The target is a DUF3297 family protein from Roseateles, possibly a single domain of it. The site considered here combines strand residues, neighbouring loops and part of a helix, and mixes hydrophobic with charged side chains.

Target sequence: MTEASNKPALPDHLSIDPRSPHHVAAVFEHDIGILFNGKERVDVEEYCISEGWVKVPAGRTVDRKGRPLLMKLKGKVEAFYK

Starting antibody Fv: VH: QVQLVQSGSELKKPGASVKVSCKASGYNIYSHGMNWVRQAPGQGLEWMGWINPLSGKPTYAQGFTGRFVFSLDTSVSTAYLQISSLKAEDTAVYYCARVMREDFGLSSKHSPMDVWGQGTTVTVSS VL: DIQMTQSPSTLSASVGDRVTITCRASQSISNYLAWYQQKPGKAPKLLIYKASTLQSGVPSRFSGSGSGTEFTLTISSLQPDDFATYYCQQYNSYPRTFGQGTKLEIK

Predicted starting complex, target first:
Amino acid sequence: MTEASNKPALPDHLSIDPRSPHHVAAVFEHDIGILFNGKERVDVEEYCISEGWVKVPAGRTVDRKGRPLLMKLKGKVEAFYK
Amino acid sequence: QVQLVQSGSELKKPGASVKVSCKASGYNIYSHGMNWVRQAPGQGLEWMGWINPLSGKPTYAQGFTGRFVFSLDTSVSTAYLQISSLKAEDTAVYYCARVMREDFGLSSKHSPMDVWGQGTTVTVSS
Amino acid sequence: DIQMTQSPSTLSASVGDRVTITCRASQSISNYLAWYQQKPGKAPKLLIYKASTLQSGVPSRFSGSGSGTEFTLTISSLQPDDFATYYCQQYNSYPRTFGQGTKLEIK
């Protein structure tokens, strides 16, 4: 329990993409769980709690650079340190 | 489809340096951590450490805190292992191995290695 | 550091045999145990994680069991493709540590 008090607050909007303005490197030094509609998802690449969505890979579909395409799923989002 | 392709074998003299590359495809390199694993000739597997692609922070096993440097260039989807001041005992196959992702944070304490590069043989001899 | 000890070091068996490889941890690792297969000249391949969860694409003849300090990998009907060295690995704690390997030789 004690190390949770030294972690930065999880942002409302967070992306794993280092080019995103919503990328916060310090939080990614810790394990982070995401609940989407009450169920944990492990494939989330971006979330926004206040707007109520997550972005996840759209199956095996990739763009012209081989990066997975993302799809936005609307619903209730909660983030927490594991 | 997910693939890690490493640079070719290297023959080096003691005291030289080597930089092994590990190019990722089929996934975003920043979506998974990257381990480095050593296998000396005829020996088992030895974990060298890993690098967090989001923070850029490496973690080294105790025997690898000096001459070994992990780095990333996300713009070319490539992880690197640099070994300086090469010694004969550095002769080994070096693997990159992707952290299996089971959370959003990518620093997961409890994750195995789900995809491996083909390995790079580094031979250090006089 | 958590030491991982495999037995046997070498195992000879025939196609169709049921084989079991064991792995012992020097202290409890809960179920944070993976099994890898490595063929000569090739990279290791993940077979099993969380002691008993089969990785996608791995044939169902492979299975794992155990928790705490004692773990097993079982091949229910040995195939020619299963000639390899098998490693257990704990990922409960840093540093990650591997067993010394079990070489499976097919008669």

All structures and outcomes are computed, and none has been tested by experiment. Numbering is sequential along each chain. Antibody residues are marked heavy or light, and all others belong to the target. Each round is compared with the baseline, the best design so far, beginning with the starting Fv, which has no reliable modelled pose.

Round 1 makes heavy G105→L in CDR-H3, and predicted binding is weaker. Leucine adds bulk and restricts a flexible backbone, but neither version docks reliably, so no contact accounts for the decline.

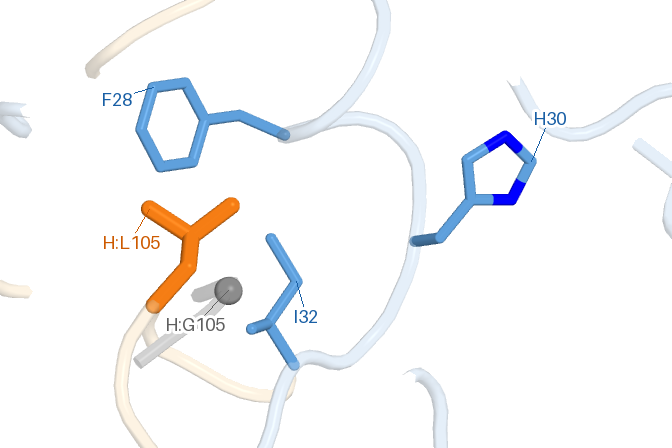
Heavy G105→L with target F28, H30 and I32; in close-ups the old side chain is gray, the new one orange and target residues blue. These views use one predicted model apiece and draw its polar contacts as dashes; a bond that most other predictions lack is treated as absent in the text.

In round 2, heavy N52→F in CDR-H2 underperforms in silico. An aromatic ring replaces a small polar amide, and the placement on the target remains too uncertain to explain the result.

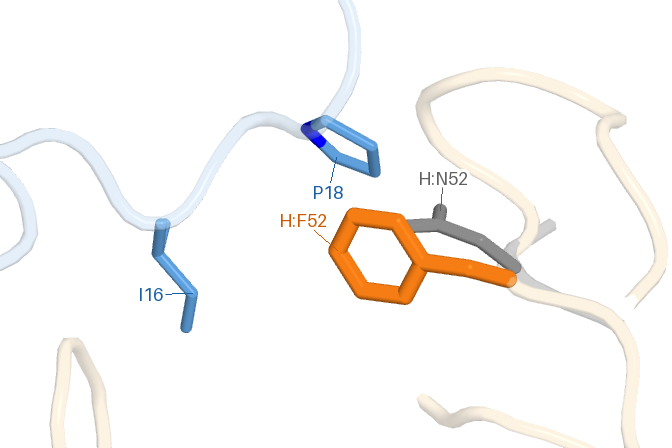
Heavy N52→F with target I16 and P18, the old binder laid onto the new pose.

Round 3 tests heavy Y30→F in CDR-H1 and leaves predicted binding about the same. The substitution removes only a hydroxyl, and the pose is still unresolved.

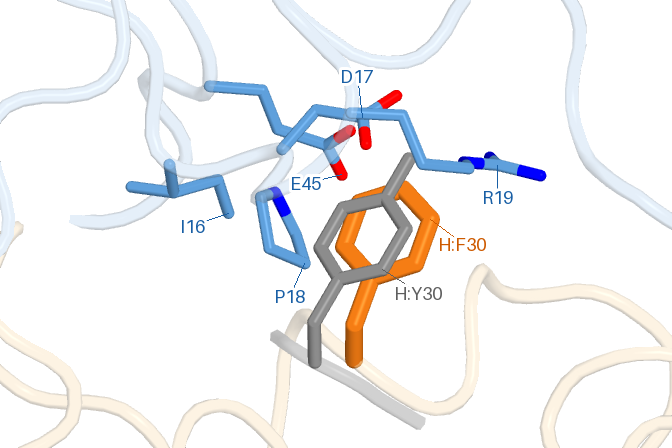
Heavy Y30→F with target I16, D17, P18, R19 and E45.

With heavy G105→E in round 4, the Fv is less likely to bind, by the model. Again there is no dependable pose. Since both a hydrophobic and an acidic replacement fare worse, the loop may need glycine's small size or flexibility here.

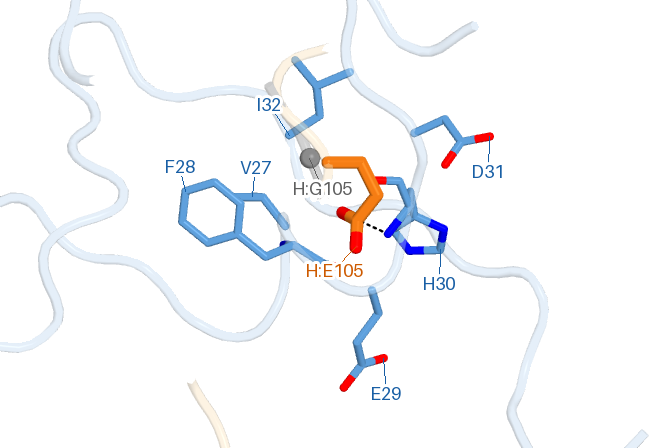
Heavy G105→E with target residues V27 through I32.

Round 5 introduces heavy I29→F in CDR-H1, and predicted binding is much stronger. A defined pose emerges, although the phenylalanine makes no consistent contact with the target. This position commonly points into the antibody domain, so the ring may act indirectly by supporting the loop's shape. The variant becomes the baseline.

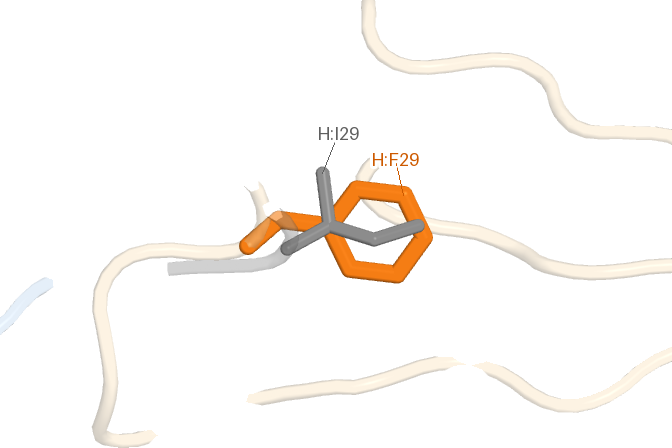
Heavy I29→F, with no target residue close enough to be drawn.

Heavy F104→Y, in round 6, performs about equally in silico. At this CDR-H3 position, phenylalanine lies against target L14, S15, I16, F28, I32, I34, V44, E45 and Y47, and its backbone hydrogen-bonds to that of I32. Tyrosine keeps nearly all of this and adds hydrogen bonds to the backbones of L14, I16 and E45. These may only repay the cost of burying a hydroxyl in a largely hydrophobic pocket. The baseline keeps phenylalanine.

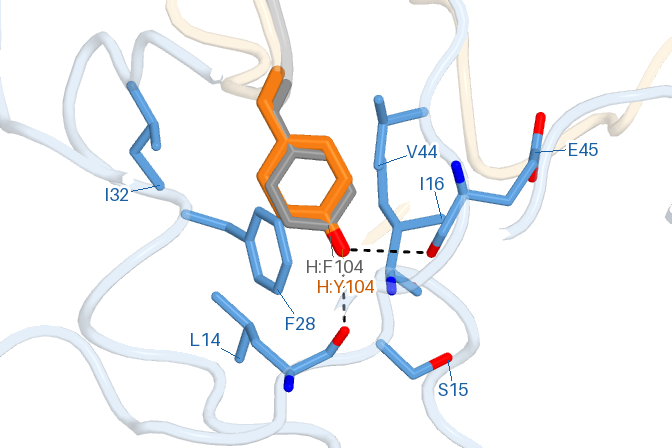
Heavy F104→Y with target L14, S15, I16, F28, I32, V44 and E45.

Round 7 pairs heavy E102→F/K109→H in CDR-H3, and predicted binding is far weaker. In the baseline, heavy E102 hydrogen-bonds through its backbone to target K82, while heavy K109 grazes D31. The variant loses both charges and has no reliable pose, and the effects of the substitutions cannot be separated.

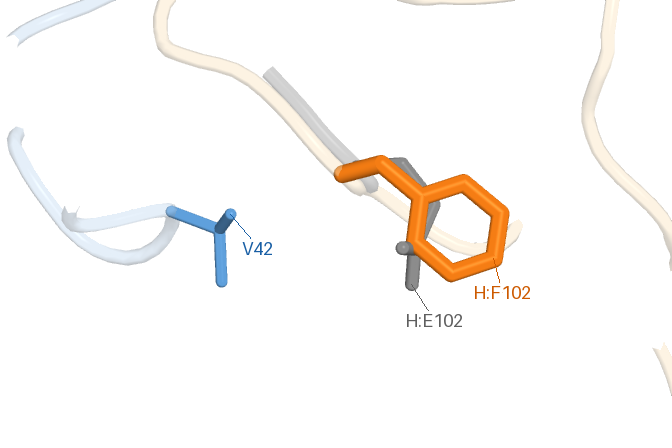
Heavy E102→F with target V42.

In round 8, heavy L106→P/S108→Y in CDR-H3 outperforms the baseline by a wide margin in silico. The leucine's packing against target I16 gives way to a slight proline contact with D31. Heavy position 108, which only brushed D31, now makes a backbone hydrogen bond to it, while heavy S107 loses its bond to that residue. Heavy S31 comes to rest on I16, and heavy F104 extends its packing to E46. Proline may stiffen the loop in a favorable shape, but neither substitution is tested alone. Both are carried forward.

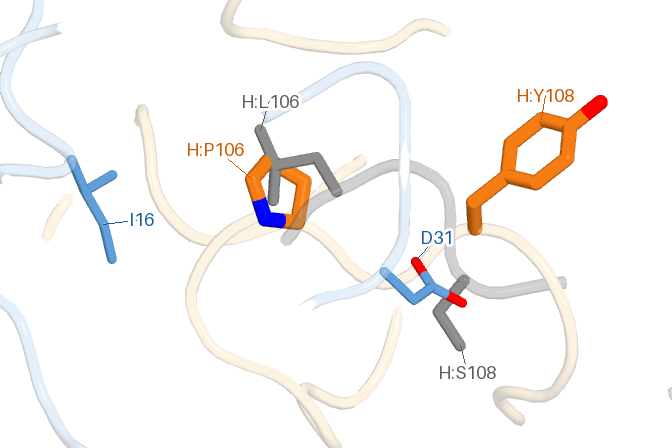
Heavy L106→P/S108→Y with target I16 and D31.

Round 9 applies heavy E102→K/D103→G, giving a design much less likely to bind, by the model. The backbone bond from heavy E102 to target K82 disappears, as does the salt bridge from heavy D103 to the same lysine. The pose shifts, leaving the new lysine in faint contact with V42, E45 and P57 and the glycine with I16 and V44. Heavy Y30 gains packing on I16 and D17, but heavy G26 and S31 lose their hydrogen bonds to G66 and E45. Replacing an acidic pair with a net positive one plausibly disfavors the position beside K82.

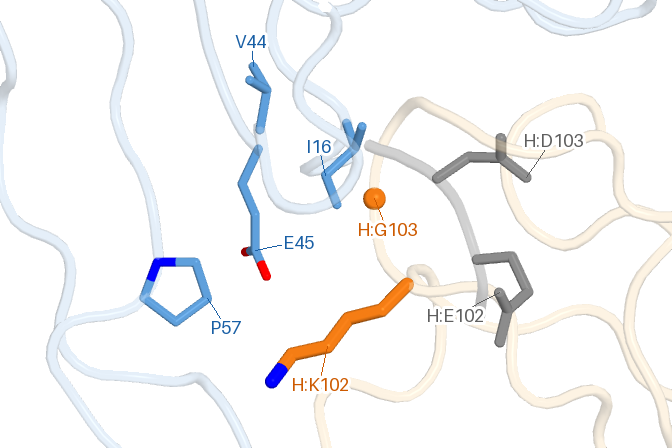
Heavy E102→K/D103→G with target I16, V44, E45 and P57, the old binder laid onto the new pose.

Heavy N28→M/R101→H, in round 10, sharply weakens predicted binding. Both original residues engage target E45, the CDR-H1 asparagine by a hydrogen bond and the CDR-H3 arginine by a salt bridge. The arginine also packs on D43 and bonds to the backbones of V42 and V44. Methionine instead lies against R67 and P68, and the shorter, mostly neutral histidine reaches only V42. The simultaneous loss of these E45 partners is a likely cause.

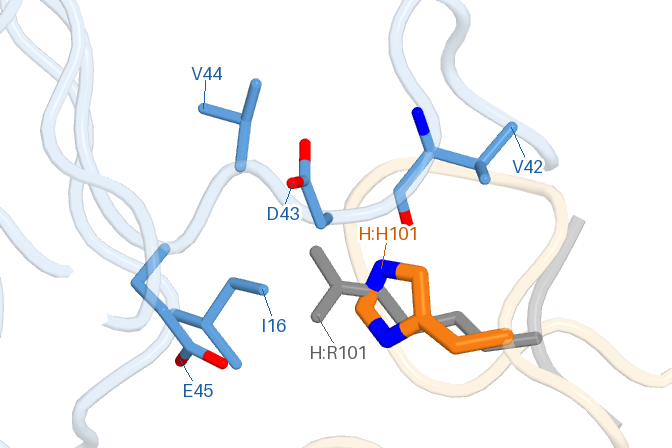
Heavy R101→H with target I16, V42, D43, V44 and E45.

Round 11 makes heavy F104→H, which underperforms badly in silico. The phenylalanine's extensive packing is replaced by no trustworthy pose at all. Histidine is aromatic but smaller and more polar, which suggests that the pocket needs a large nonpolar ring surface.

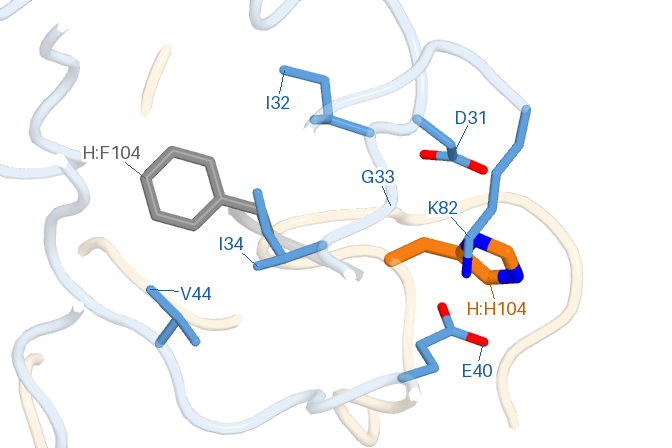
Heavy F104→H with target D31, I32, I34, V44 and K82, the variant laid onto the earlier design's pose.

For heavy Y30→N/E102→R in round 12, predicted binding is much weaker. Asparagine preserves the tyrosine's contact with target P18. Arginine loses the backbone bond to K82 and just reaches V42, and heavy S31 leaves I16. The charge reversal is the more obvious suspect, although it is not isolated.

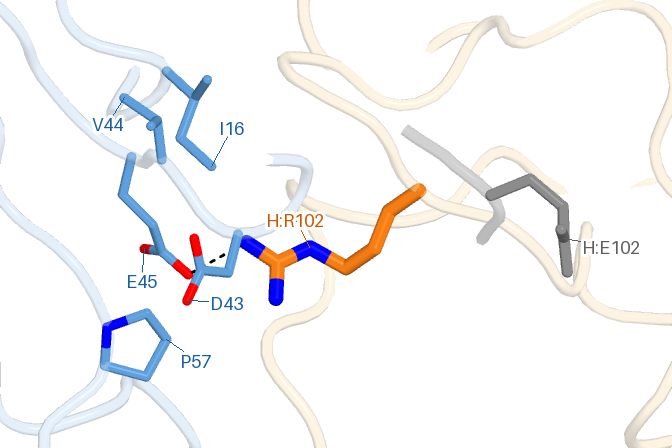
Heavy E102→R with target I16, D43, V44, E45 and P57, the old binder laid onto the new pose.

Round 13 tests heavy G26→Y in CDR-H1, with little change in predicted binding. A backbone hydrogen bond to target G66 is exchanged for packing on V62, apparently an even trade. The substitution is not retained.

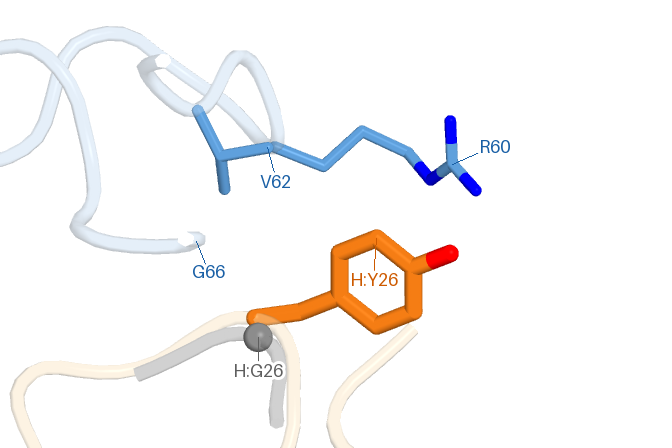
Heavy G26→Y with target R60, V62 and G66.

With heavy F104→S in round 14, the design is far less likely to bind, by the model. No reliable pose remains. Serine is too small and polar to replace the ring among target L14, F28, I32 and Y47, consistent with this pocket anchoring the complex.

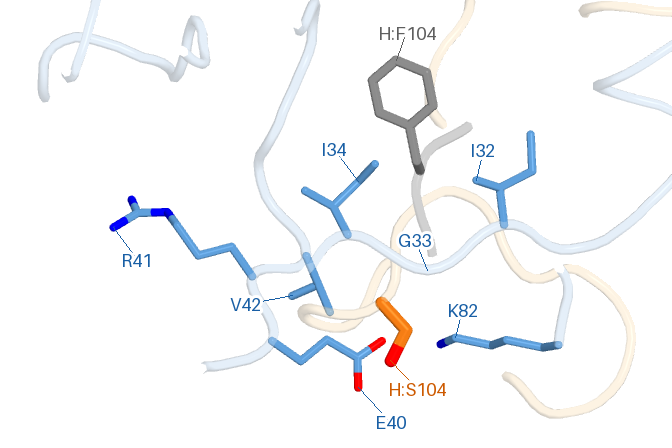
Heavy F104→S with target I32, I34, E40, V42 and K82, the variant laid onto the earlier design's pose.

Round 15 combines heavy E102→D/F104→L, and predicted binding falls steeply. Aspartate keeps the backbone bond to target K82. Leucine keeps the backbone bond to I32 and part of the packing, but no longer reaches L14, S15, I16, V44 or E46. Heavy S31 and R101 also lose their hydrogen bond and salt bridge to E45. An underfilled pocket would explain this, though the shorter acid may contribute.

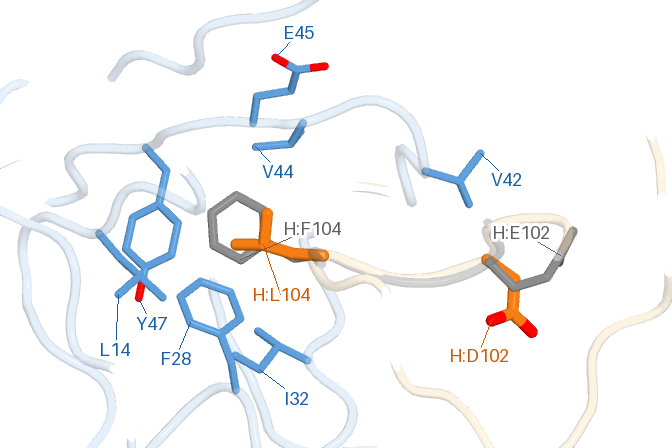
Heavy E102→D/F104→L with target L14, F28, I32, V42, V44, E45 and Y47.

In round 16, heavy S31→G in CDR-H1 roughly matches the baseline in silico. The serine's hydrogen bond to target E45 is lost, its packing on I16 dwindles, and heavy R101 releases the V42 backbone. These contacts appear dispensable, and the baseline stands.

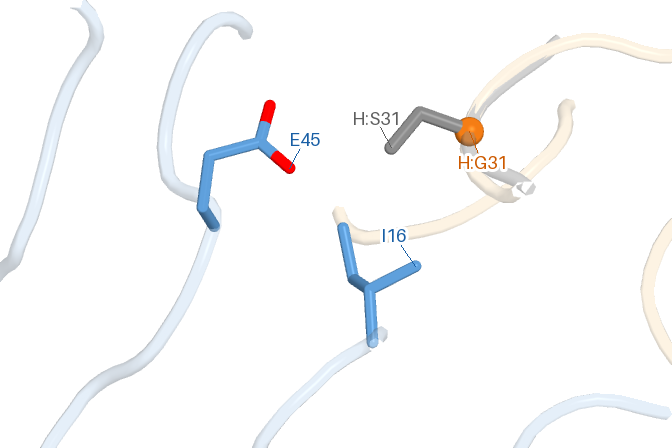
Heavy S31→G with target I16 and E45.

Round 17 makes heavy N28→W/Y108→N, and predicted binding is essentially unchanged. Tryptophan gives up the bond to target E45 but spreads over I16, D17, P18, G66 and R67, and takes over the backbone bond to G66 from heavy G26. The new asparagine only skims D31, where tyrosine made a backbone bond. Heavy N52 and S55 gain hydrogen bonds to F28 and E29, while heavy D103 approaches the like-charged E40. Gains and losses may cancel, and the pair is not kept. That heavy N28 can be replaced here points toward the arginine as the costlier loss in round 10.

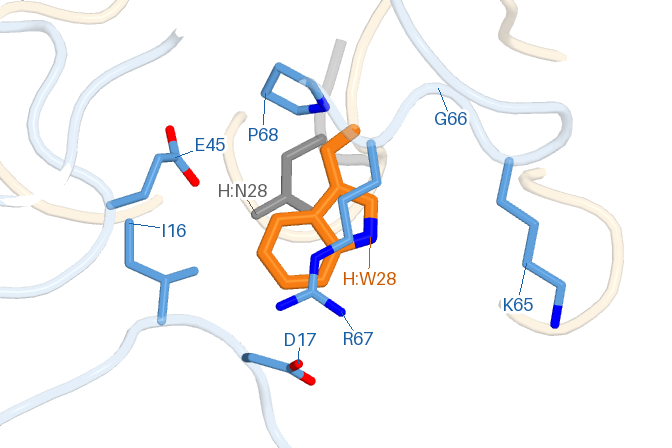
Heavy N28→W with target I16, D17, E45, G66, R67 and P68.

Heavy Y30→F/D103→G, in round 18, is about as likely to bind as the baseline, by the model. Phenylalanine rests on target P18 as tyrosine did. Glycine forfeits the salt bridge to K82 but also removes a negative charge close to D31, which may offset it, and heavy R101 gains packing on V42. The baseline is unchanged. This tolerance of glycine suggests that heavy E102→K, alone or in combination, drives the loss in round 9.

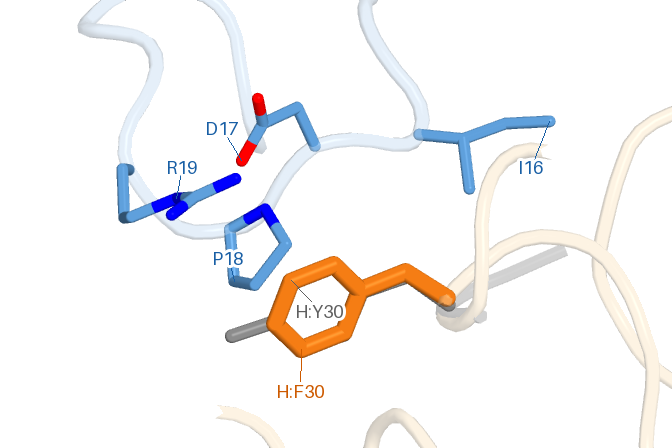
Heavy Y30→F with target I16, D17, P18 and R19.

The best design overall is that of round 8, carrying heavy I29→F/L106→P/S108→Y. Its predicted binding is far stronger than that of the starting Fv, and its modelled interface is well defined.

Final Fv: VH: QVQLVQSGSELKKPGASVKVSCKASGYNFYSHGMNWVRQAPGQGLEWMGWINPLSGKPTYAQGFTGRFVFSLDTSVSTAYLQISSLKAEDTAVYYCARVMREDFGPSYKHSPMDVWGQGTTVTVSS VL: DIQMTQSPSTLSASVGDRVTITCRASQSISNYLAWYQQKPGKAPKLLIYKASTLQSGVPSRFSGSGSGTEFTLTISSLQPDDFATYYCQQYNSYPRTFGQGTKLEIK

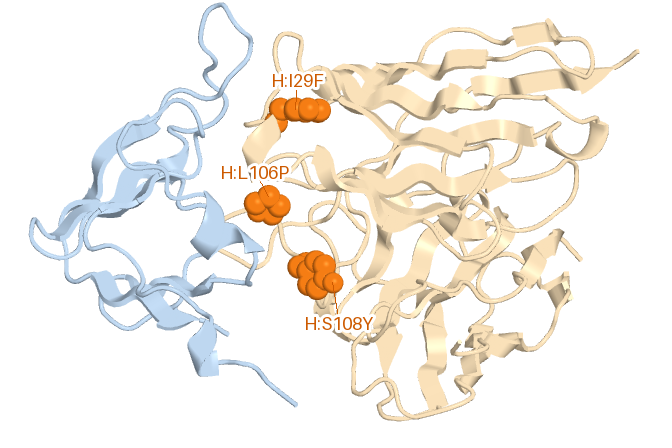
The final complex, with the target pale blue, the binder pale orange and side chains that differ from the start as orange spheres.

The predictions favor an interface carried by the heavy chain and centered on a large aromatic residue, phenylalanine or tyrosine, at heavy 104. It fills the pocket lined by target L14, I16, F28, I32, I34, V44 and Y47 and pairs with the I32 backbone. Beside it, they favor arginine at heavy 101, reaching E45 and the V44 backbone, and glutamate at heavy 102 near K82, although neither is varied alone. Heavy L54, never varied, covers I16, P18, H23 and F28.

Loop shape also appears to matter, with phenylalanine preferred at heavy 29 and the proline and tyrosine pair at heavy 106 and 108, near D31. Heavy positions 26, 28, 30, 31 and 103 accept some substitutions without predicted gain. The predictions argue against histidine or serine at heavy 104, and probably leucine, and against basic or aromatic replacements at heavy 102. In the starting background they also disfavor phenylalanine at heavy 52 and leucine or glutamate in place of heavy G105.